The target is a peptidase from Desulforhabdus amnigena.

Target sequence: MSTFWSRSIFATMQGTIWLYFTADVEHPVVELLESRLAGFFPCTVRLGEQIGLPKNAFVPSRGQYRASLVLQRLRELGPSGDFRLAIIGADLFEAGLNFVFGQADVLHRCAVISLKRLHMEYPGRPLTRGVFCHRVLTEAVHEIGHLAGLGHCPDPTCVMHFSNSLIDTDRKGPGFCKNCRSLFYKP

Starting binder: MIAEIERAIERAENEEMREALREIKAILEGDPTEEERERAERRFQSVSRIIELMAAGLYMHGQLEFNF

Predicted starting complex, target first:
């Protein structure tokens, strides 16, 4: 498993990350991701066209879209050799989870994150612009990290850590741990 | 069933999945009612599917289905 990581990451990161937004995503989020995401990866970041979500992905009883069906539509956008990340305002789920913060399809080089749960508060953690932006960056970096070949990391302060709740996202932040970061710089 | 859960624990990519599987195993190793057994088995199938999807390159993270 260890040598697999270094080859995939290095080769995969030599391209473009295309960002796609649904209409309900505010401009400051667009600006945040466009300006900051390239600092984490040796890739060019470009804006794609505004997107809509497939109606067949929506489950009315949940009020949520199934993330795998959203990804199925997303892989049809943009150049298939590049990474494609969709940022949406609507809520996402997948079988076995009450909701997902995001989902990545490594084979088809596309991923999606939802902002819906990132607006929430919990005791001791009031929502501020800074907290929200930190969460958005964290989840975007997490999904691109998957597309670059990283799995989930056991270090709870690493961006690649599995978030079961928003507390986990706040604890980890957008930074890679030393082990995960070293995989980006291997020759 | 217990052997299957133990193999899934080995294949899980994160501690949250392993903890969910350990909780399921503990229920099934106890003296569960029929309803408790059926619920635990359905939860195992859900977690196992997530593990299989991630192994195939479809990564996800969020709130796992548990009793909340």
């Amino acid at each position: 498993m260890s040598t697999f990581w270094s080859r995939s990451i290095f080769a995969t990161m030599q391209g473009t990350i295309w960002l796609y937004f649904t209409a309900d995503v505010e401009h400051p989020v667009v600006e945040l991701l466009e300006s900051r995401l390239a600092g984490f990866f040796p890739c060019t970041v470009r804006l794609g066209e505004q997107i809509g979500l497939p109606k067949n992905a929506f489950v009315p009883s949940r009020g949520q879209y199934r993330a795998s069906l959203v990804l199925q539509r997303l892989r049809e956008l943009g150049p298939s050799g590049d990474f494609r990340l969709a940022i949406i305002g609507a809520d996402l789920f997948e079988a076995g989870l009450n909701f997902v913060f995001g989902q990545a399809d490594v084979l088809h080089r596309c991923a999606v994150i939802s902002l819906k749960r990132l607006h929430m508060e919990y005791p001791g953690r009031p929502l501020t612009r800074g907290v929200f932006c930190h969460r958005v960056l964290t989840e975007a970096v997490h999904e691109i990290g998957h597309l670059a070949g990283l799995g989930h990391c056991p270090d709870p302060t690493c961006v690649m850590h599995f978030s079961n709740s928003l507390i986990d996202t706040d604890r980890k932040g957008p930074g890679f741990c030393k082990n995960c970061r070293s995989l980006f710089y291997k020759p | 069933m217990i052997a299957e859960i133990e193999r899934a624990i080995e294949r899980a990519e994160n501690e949250e999945m392993r903890e969910a599987l350990r909780e399921i195993k503990a229920i099934l190793e106890g003296d569960p009612t029929e309803e408790e057994r059926e619920r635990a088995e359905r939860r195992f199938q859900s977690v196992s599917r997530i593990i299989e999807l991630m192994a195939a390159g479809l990564y996800m993270h969020g709130q796992l289905e548990f009793n909340f």

All structures and binding effects here come from computed models of the complex, and none has been measured.

## Trial 1: E13→Q, L53→R

Binder loop residue E13 only grazes target H152, and L53, in the third helix, has no consistent partner. With E13→Q and L53→R, predicted binding appears enhanced, and both are carried forward.

Q13 hydrogen bonds to target H152, while R53 rests against target E94 and forms a salt bridge with it. Both mutations give an underused position a complementary polar partner, so either could explain the gain.

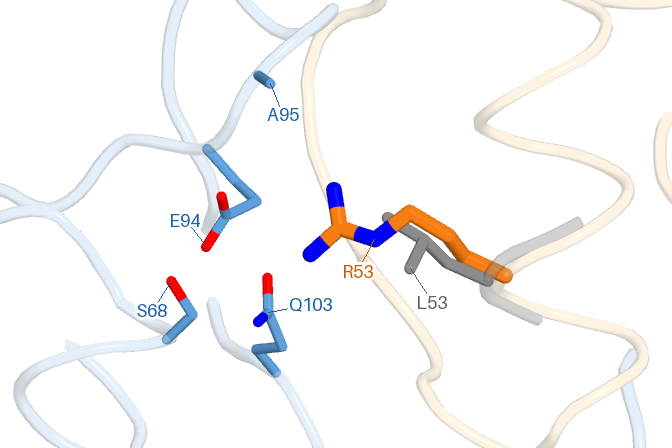
L53→R near target E94, A95 and Q103, with the old side chain gray, the new one orange and target residues blue. Each close-up shows one of several predicted models, with close polar atoms joined by dashes; some don't hold up in repeat predictions, and the text doesn't count them.

## Trial 2: N14→Y, M60→S, E65→Y

Binder N14 touches target F162, strand residue M60 lies against target E94, L97 and Q103, and E65 follows the target's G96–N98 loop. Together, N14→Y, M60→S and E65→Y are expected to lower affinity sharply, and they are dropped.

The variant has no reliable placement on the target. Serine may be too short to replace methionine's packing, but the two bulky tyrosines could also be responsible.

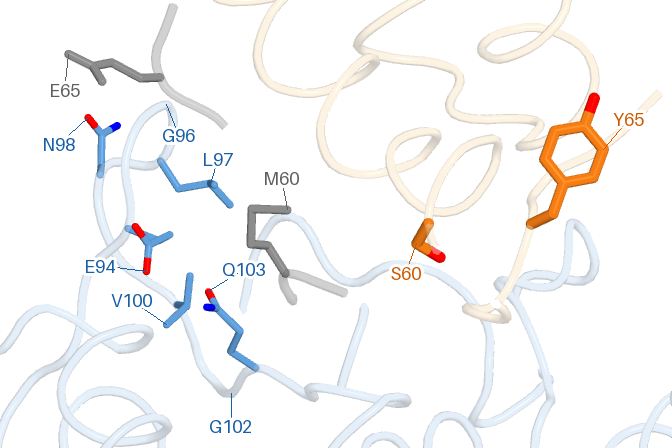
M60→S and E65→Y overlaid on the earlier pose, near target E94, L97, N98 and Q103.

## Trial 3: M54→G, H61→A, E65→R

Binder M54 contacts target H152 and F162, and E65 lies along target G96–N98. In the binder's strand, H61 hydrogen bonds to target E139, H142, S163 and K172. Modeling suggests that with M54→G, H61→A and E65→R the binder loses much of its affinity, so the trial 1 design stays.

No convincing complex emerges. Alanine cannot reproduce histidine's polar network, and glycine tends to loosen a helix, so there are at least two plausible causes.

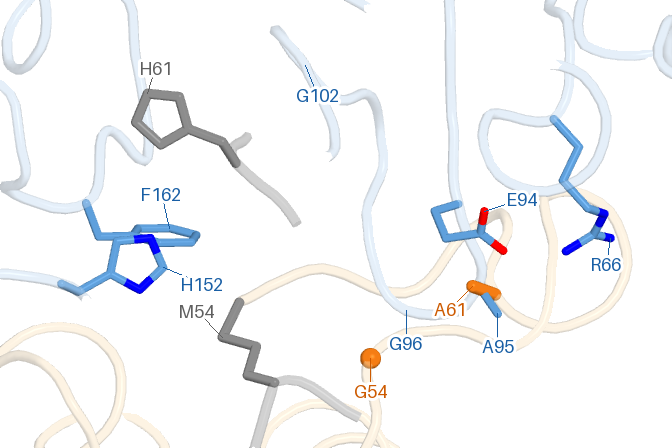
H61→A and M54→G overlaid on the earlier pose, with target G102, H152 and F162.

## Trial 4: Y59→V, M60→Q, Q63→D

Binder Y59 sits against target V106, H146, G151 and H152, M60 against target E94, L97 and Q103, and Q63 against target N98, F99 and N164. For the Y59→V, M60→Q, Q63→D variant, predicted affinity declines steeply, and it is set aside.

Its position is too uncertain to read contacts from. Losing the aromatic ring at 59 while shortening residue 63 may weaken both ends of the binder's strand.

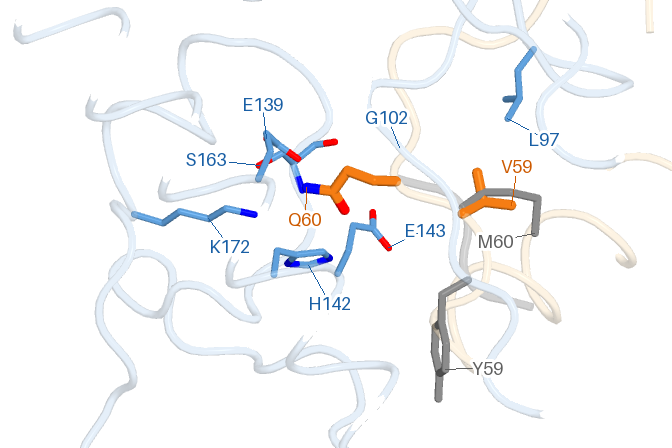
M60→Q and Y59→V, with target L97, G102, H142 and E143.

## Trial 5: N14→V, M54→E, M60→N

Binder N14 and M54 both touch target F162, with M54 also reaching target H152, while M60 covers target E94, L97 and Q103. With N14→V, M54→E and M60→N, computed affinity is higher than for the best design so far, and all three are kept.

V14 now contacts target H152 and F162, and E54 hydrogen bonds to that histidine. N60 still touches target E94 and L97 and adds a hydrogen bond to Q103. Elsewhere, binder M17 meets target F162, and R53 trades its salt bridge for a bond to the backbone of target A95. Valine may take over the nonpolar role of M54 while the polar residues add hydrogen bonds, though their contributions cannot be separated.

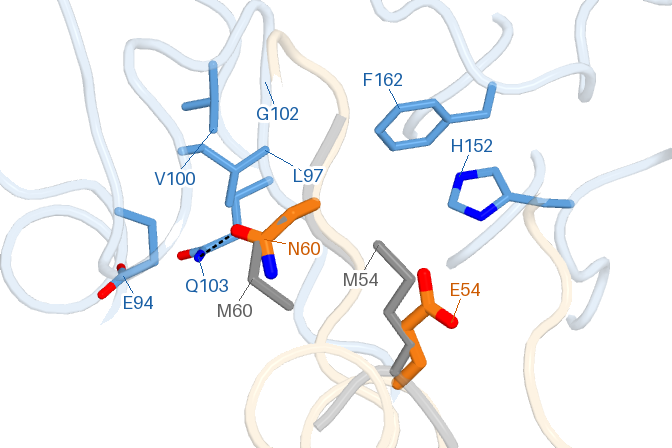
M60→N and M54→E, with target E94, L97, Q103, H152 and F162.

## Trial 6: Y59→V, Q63→D, E65→R

Binder Y59 contacts target V106, H146 and G151, Q63 meets target N98, F99 and N164, and E65 rests on target G96 and L97. In the presence of Y59→V, Q63→D and E65→R, modeled binding appears greatly diminished, so the trial 5 design stands.

All three positions keep their backbone hydrogen bonds. D63 bonds to target N98 and N164, and R65 matches glutamate's contacts, but the V59 side chain reaches only target H146. Lost aromatic packing is a likely cause, although the altered charges may also matter.

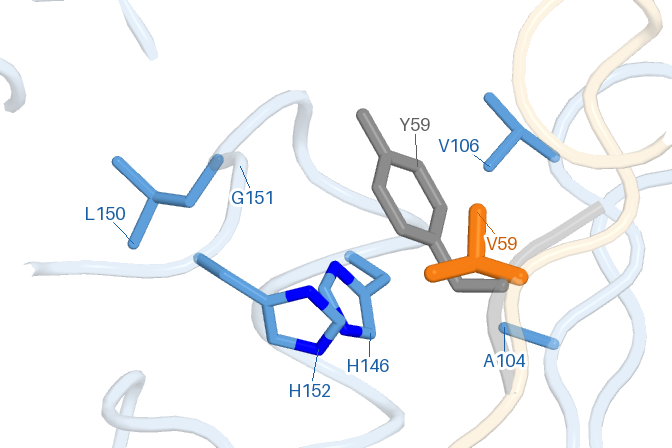
Y59→V among target A104, V106, H146 and G151.

## Trial 7: V14→Y, E16→M

Binder V14 touches target H152 and F162, and E16, in the second helix, sits near the like charge of target D168. V14→Y and E16→M are expected to lower affinity, and neither is kept.

Y14 has the same partners as valine, and M16 removes the charge repulsion and touches target N164. However, binder Q13 loses its bond to the target H152 backbone, M17 leaves target F162, and N60 leaves target E94. Perhaps the larger ring displaces its neighbors.

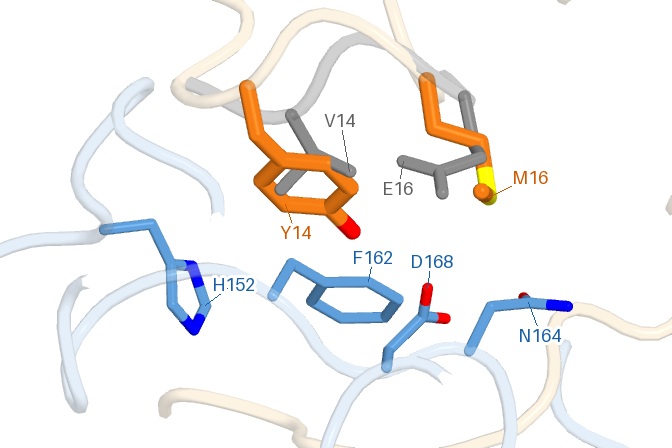
V14→Y and E16→M, with target H152, F162, N164 and D168.

## Trial 8: Q13→H, G57→W

Binder Q13 bonds to the backbone of target H152, and G57, just before the strand, pairs backbone to backbone with target V106. Modeling suggests that Q13→H and G57→W cost the binder a great deal of affinity, and both are discarded.

There is no trustworthy bound arrangement. Glycine may permit a turn from helix into strand that tryptophan cannot fit, though this mutation is not tested alone.

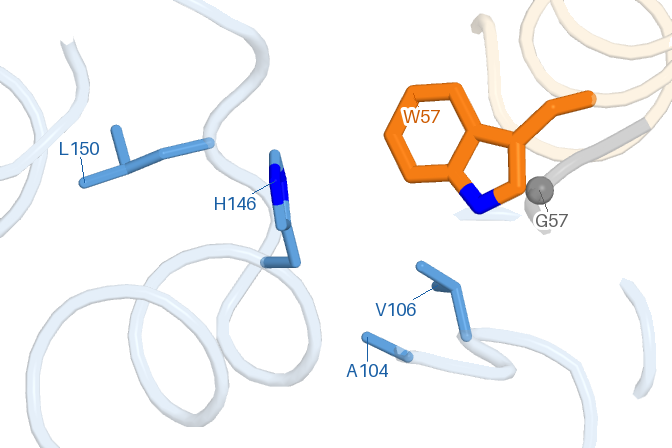
G57→W overlaid on the earlier pose, near target A104, V106, H146 and L150.

## Trial 9: I50→V, R53→P, Y59→N

In the binder's third helix, I50 touches target G96 and L97, and R53 bonds to the target A95 backbone. Y59 lies against target V106, H146 and G151. For the I50→V, R53→P, Y59→N variant, predicted affinity falls a long way, and it is not retained.

The model cannot place this binder with confidence. Proline probably disturbs the helix, and the other two mutations shrink side chains that pack against the target.

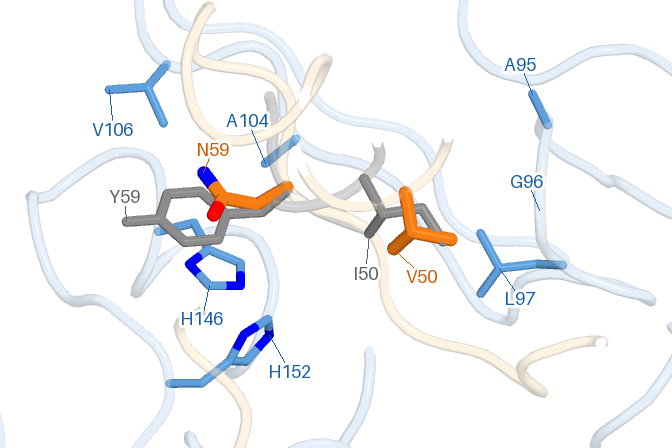
Y59→N and I50→V, with target G96, L97, V106 and H146.

## Trial 10: Q13→K, N60→H, E65→R

Binder Q13 bonds to the target H152 backbone, N60 touches target E94 and L97 and bonds to Q103, and E65 rests on target G96 and L97. Against the best design so far, Q13→K, N60→H and E65→R give higher predicted affinity, and all three go forward.

H60 no longer touches target E94, but it keeps L97 and now both packs against and bonds to Q103. K13 has no lasting contact, R65 keeps the same partners, and binder E16 regains target N164. Histidine's combination of ring surface and hydrogen bonding may explain the gain, but the added positive charge could also contribute.

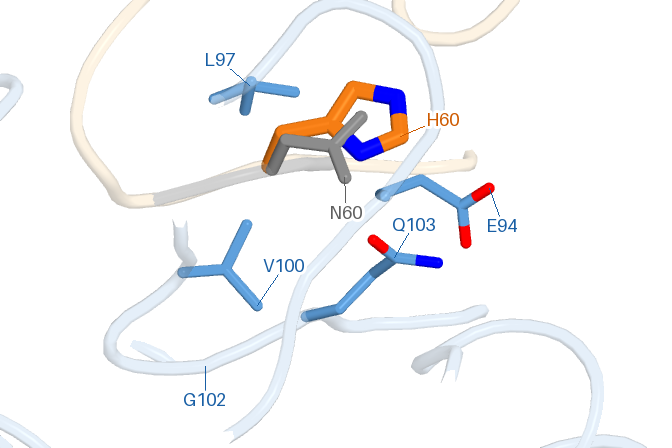
N60→H beside target E94, L97 and Q103.

## Trial 11: V14→A, Y59→L, R65→G

Binder V14 contacts target H152 and F162, Y59 contacts target V106, H146 and G151, and R65 contacts target G96 and L97. With V14→A, Y59→L and R65→G, computed binding appears much weaker, so the trial 10 design stays.

No well-defined binding mode is found. All three side chains get smaller, which plausibly removes packing at several places at once.

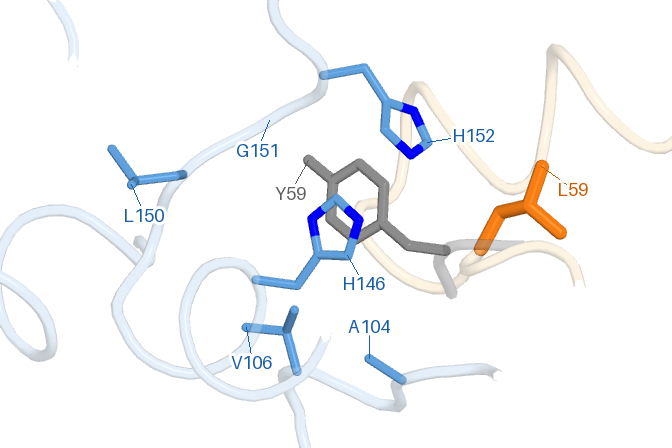
Y59→L overlaid on the earlier pose, near target V106, H146 and G151.

## Trial 12: E16→L, G62→L

Binder E16 touches target N164 close to D168, and strand residue G62 makes a backbone hydrogen bond with target S163. E16→L and G62→L are expected to reduce affinity severely, and both are dropped.

The predicted complex is unreliable. The binder's strand runs between target F99–G102 and S163 here, so there may be no room for a side chain at 62, although L16 could share the blame.

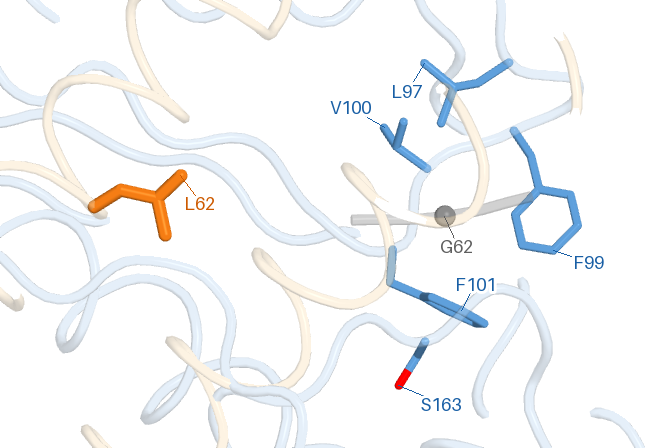
G62→L overlaid on the earlier pose, near target F99, V100, F101 and S163.

## Trial 13: I50→L, Q63→G, L64→Q

Binder I50 touches target G96 and L97. In the loop after the strand, Q63 contacts target N98, F99 and N164, and L64 spans target L97 and F162. Modeling suggests a large loss of affinity upon I50→L, Q63→G and L64→Q, and none is adopted.

The binder finds no dependable position. A flexible glycine followed by a polar residue in a hydrophobic site probably anchors this loop poorly.

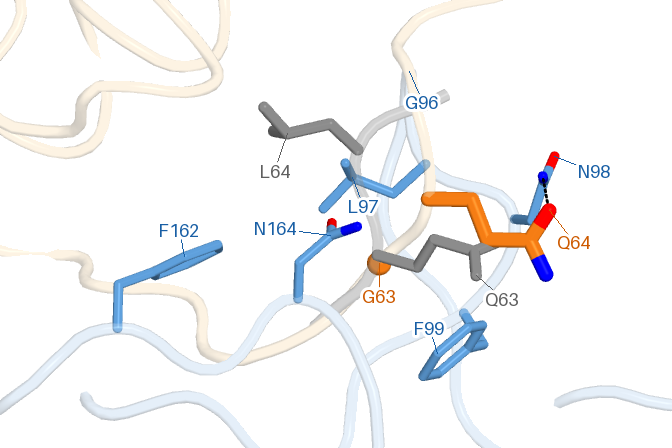
Q63→G and L64→Q, with target L97, N98, F99, F162 and N164.

## Trial 14: L58→F, H61→M, L64→I

Binder L58 touches target D105, H61 hydrogen bonds to target E139, S163 and K172, and L64 contacts target L97 and F162. For the L58→F, H61→M, L64→I variant, modeled affinity drops sharply, leaving the best design so far unchanged.

M61 keeps the backbone pairing and fits against target F101, H142, F162 and S163, but makes no side-chain hydrogen bonds. I64 loses target L97, F58 gains no partner, and binder H60 loses its bond to target Q103. Filling the histidine site with nonpolar bulk may be insufficient, though the other mutations could also hurt.

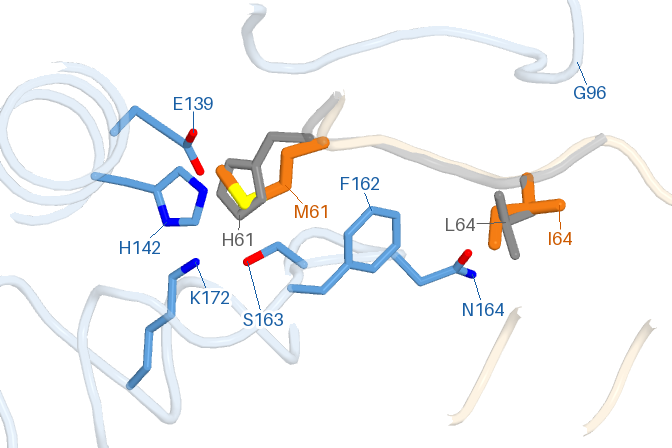
H61→M and L64→I, with target E139, H142, F162, S163 and K172.

## Trial 15: V14→A, L58→F

Binder V14 lies against target H152 and F162, and L58 against target D105. With V14→A and L58→F, predicted affinity is far lower than for the best design so far, and the pair is rejected.

A14 reaches only target F162, while F58 still touches target D105. Binder R65 now sits near the like charge of target R62, and H60 again loses its bond to target Q103. That loss occurs in both F58 variants, hinting that the ring disturbs the strand, but reduced packing at 14 is also plausible.

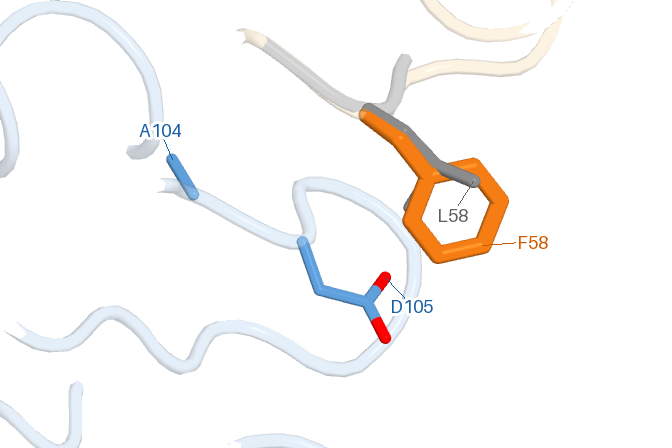
L58→F beside target A104 and D105.

## Trial 16: R53→Y, Q63→S

Binder R53 bonds to the target A95 backbone, and Q63 bonds to target N98 while touching F99 and N164. In the presence of R53→Y and Q63→S, predicted binding appears strongly reduced, and neither is kept.

Y53 has no stable partner. S63 retains the backbone pairing, but its side chain reaches only target F99, and binder E16, M17 and H61 also lose some packing. Both positions seem to benefit from long, flexible hydrogen bond donors.

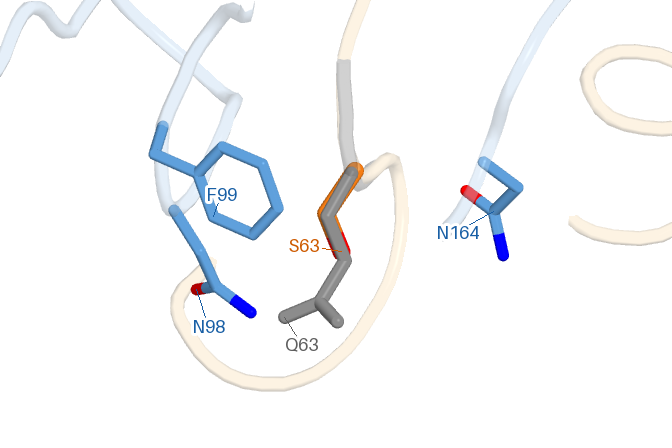
Q63→S beside target N98, F99 and N164.

## Trial 17: R53→M, Y59→L, L64→W

Binder R53 bonds to the target A95 backbone, Y59 pairs with target A104 and touches V106, H146 and G151, and L64 spans target L97 and F162. R53→M, Y59→L and L64→W are expected to lower affinity greatly, and they are discarded.

The binder docks differently. W64 lands at target D105, V106 and L107, L59 has no persistent contact, and M53 only brushes target G149 and G151. Tryptophan may be too large for the original site, with leucine at 59 too small to hold the strand in register.

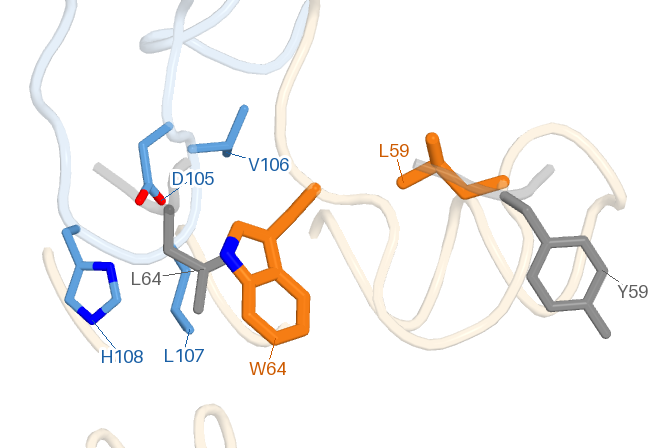
L64→W and Y59→L near target D105, V106 and L107, with the earlier binder overlaid on the variant's pose.

## What the target wants

The best design overall comes from trial 10 and is predicted to bind far better than the start. It carries E13→K, N14→V, L53→R, M54→E, M60→H and E65→R.

Final binder: MIAEIERAIERAKVEEMREALREIKAILEGDPTEEERERAERRFQSVSRIIEREAAGLYHHGQLRFNF

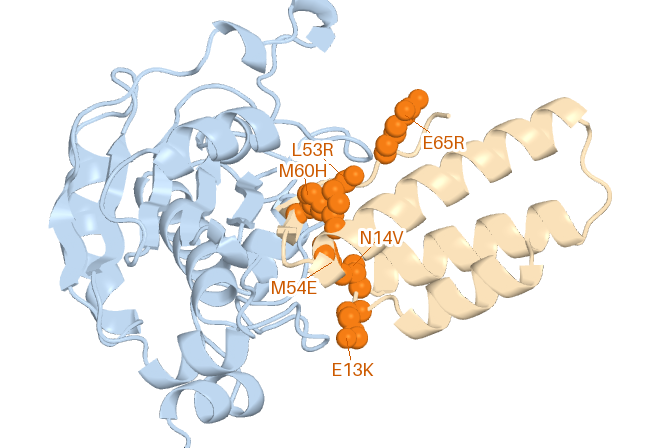
The final complex, with the target pale blue, the binder pale orange and side chains that differ from the start as orange spheres.

The predictions favor an extended segment, binder residues 57–65, whose backbone hydrogen bonds along target G96–V106 and to S163 and N164. Every trial combines mutations, so the preferences at single positions are inferences.

Within that segment, the models favor aromatic Y59 against target V106 and H146, and a hydrogen bonding histidine or asparagine at 60 facing target Q103. They also favor H61 for its polar network with target E139, S163 and K172, a long amide at 63 for target N98 and F99, and leucine at 64 between target L97 and F162. Support comes from medium-sized hydrophobic residues, V14 and M17 on target F162 and I50 on target L97, and from R53 reaching the target A95 backbone.

The predictions argue against putting bulk on binder glycines 57 and 62, shrinking Y59 or Q63, removing the polar ring of H61, placing aromatics at 14, 58 or 64, and putting proline or glycine in the third helix. Positions 13, 54 and 65 appear more open to change, and each holds a charged residue in the final design.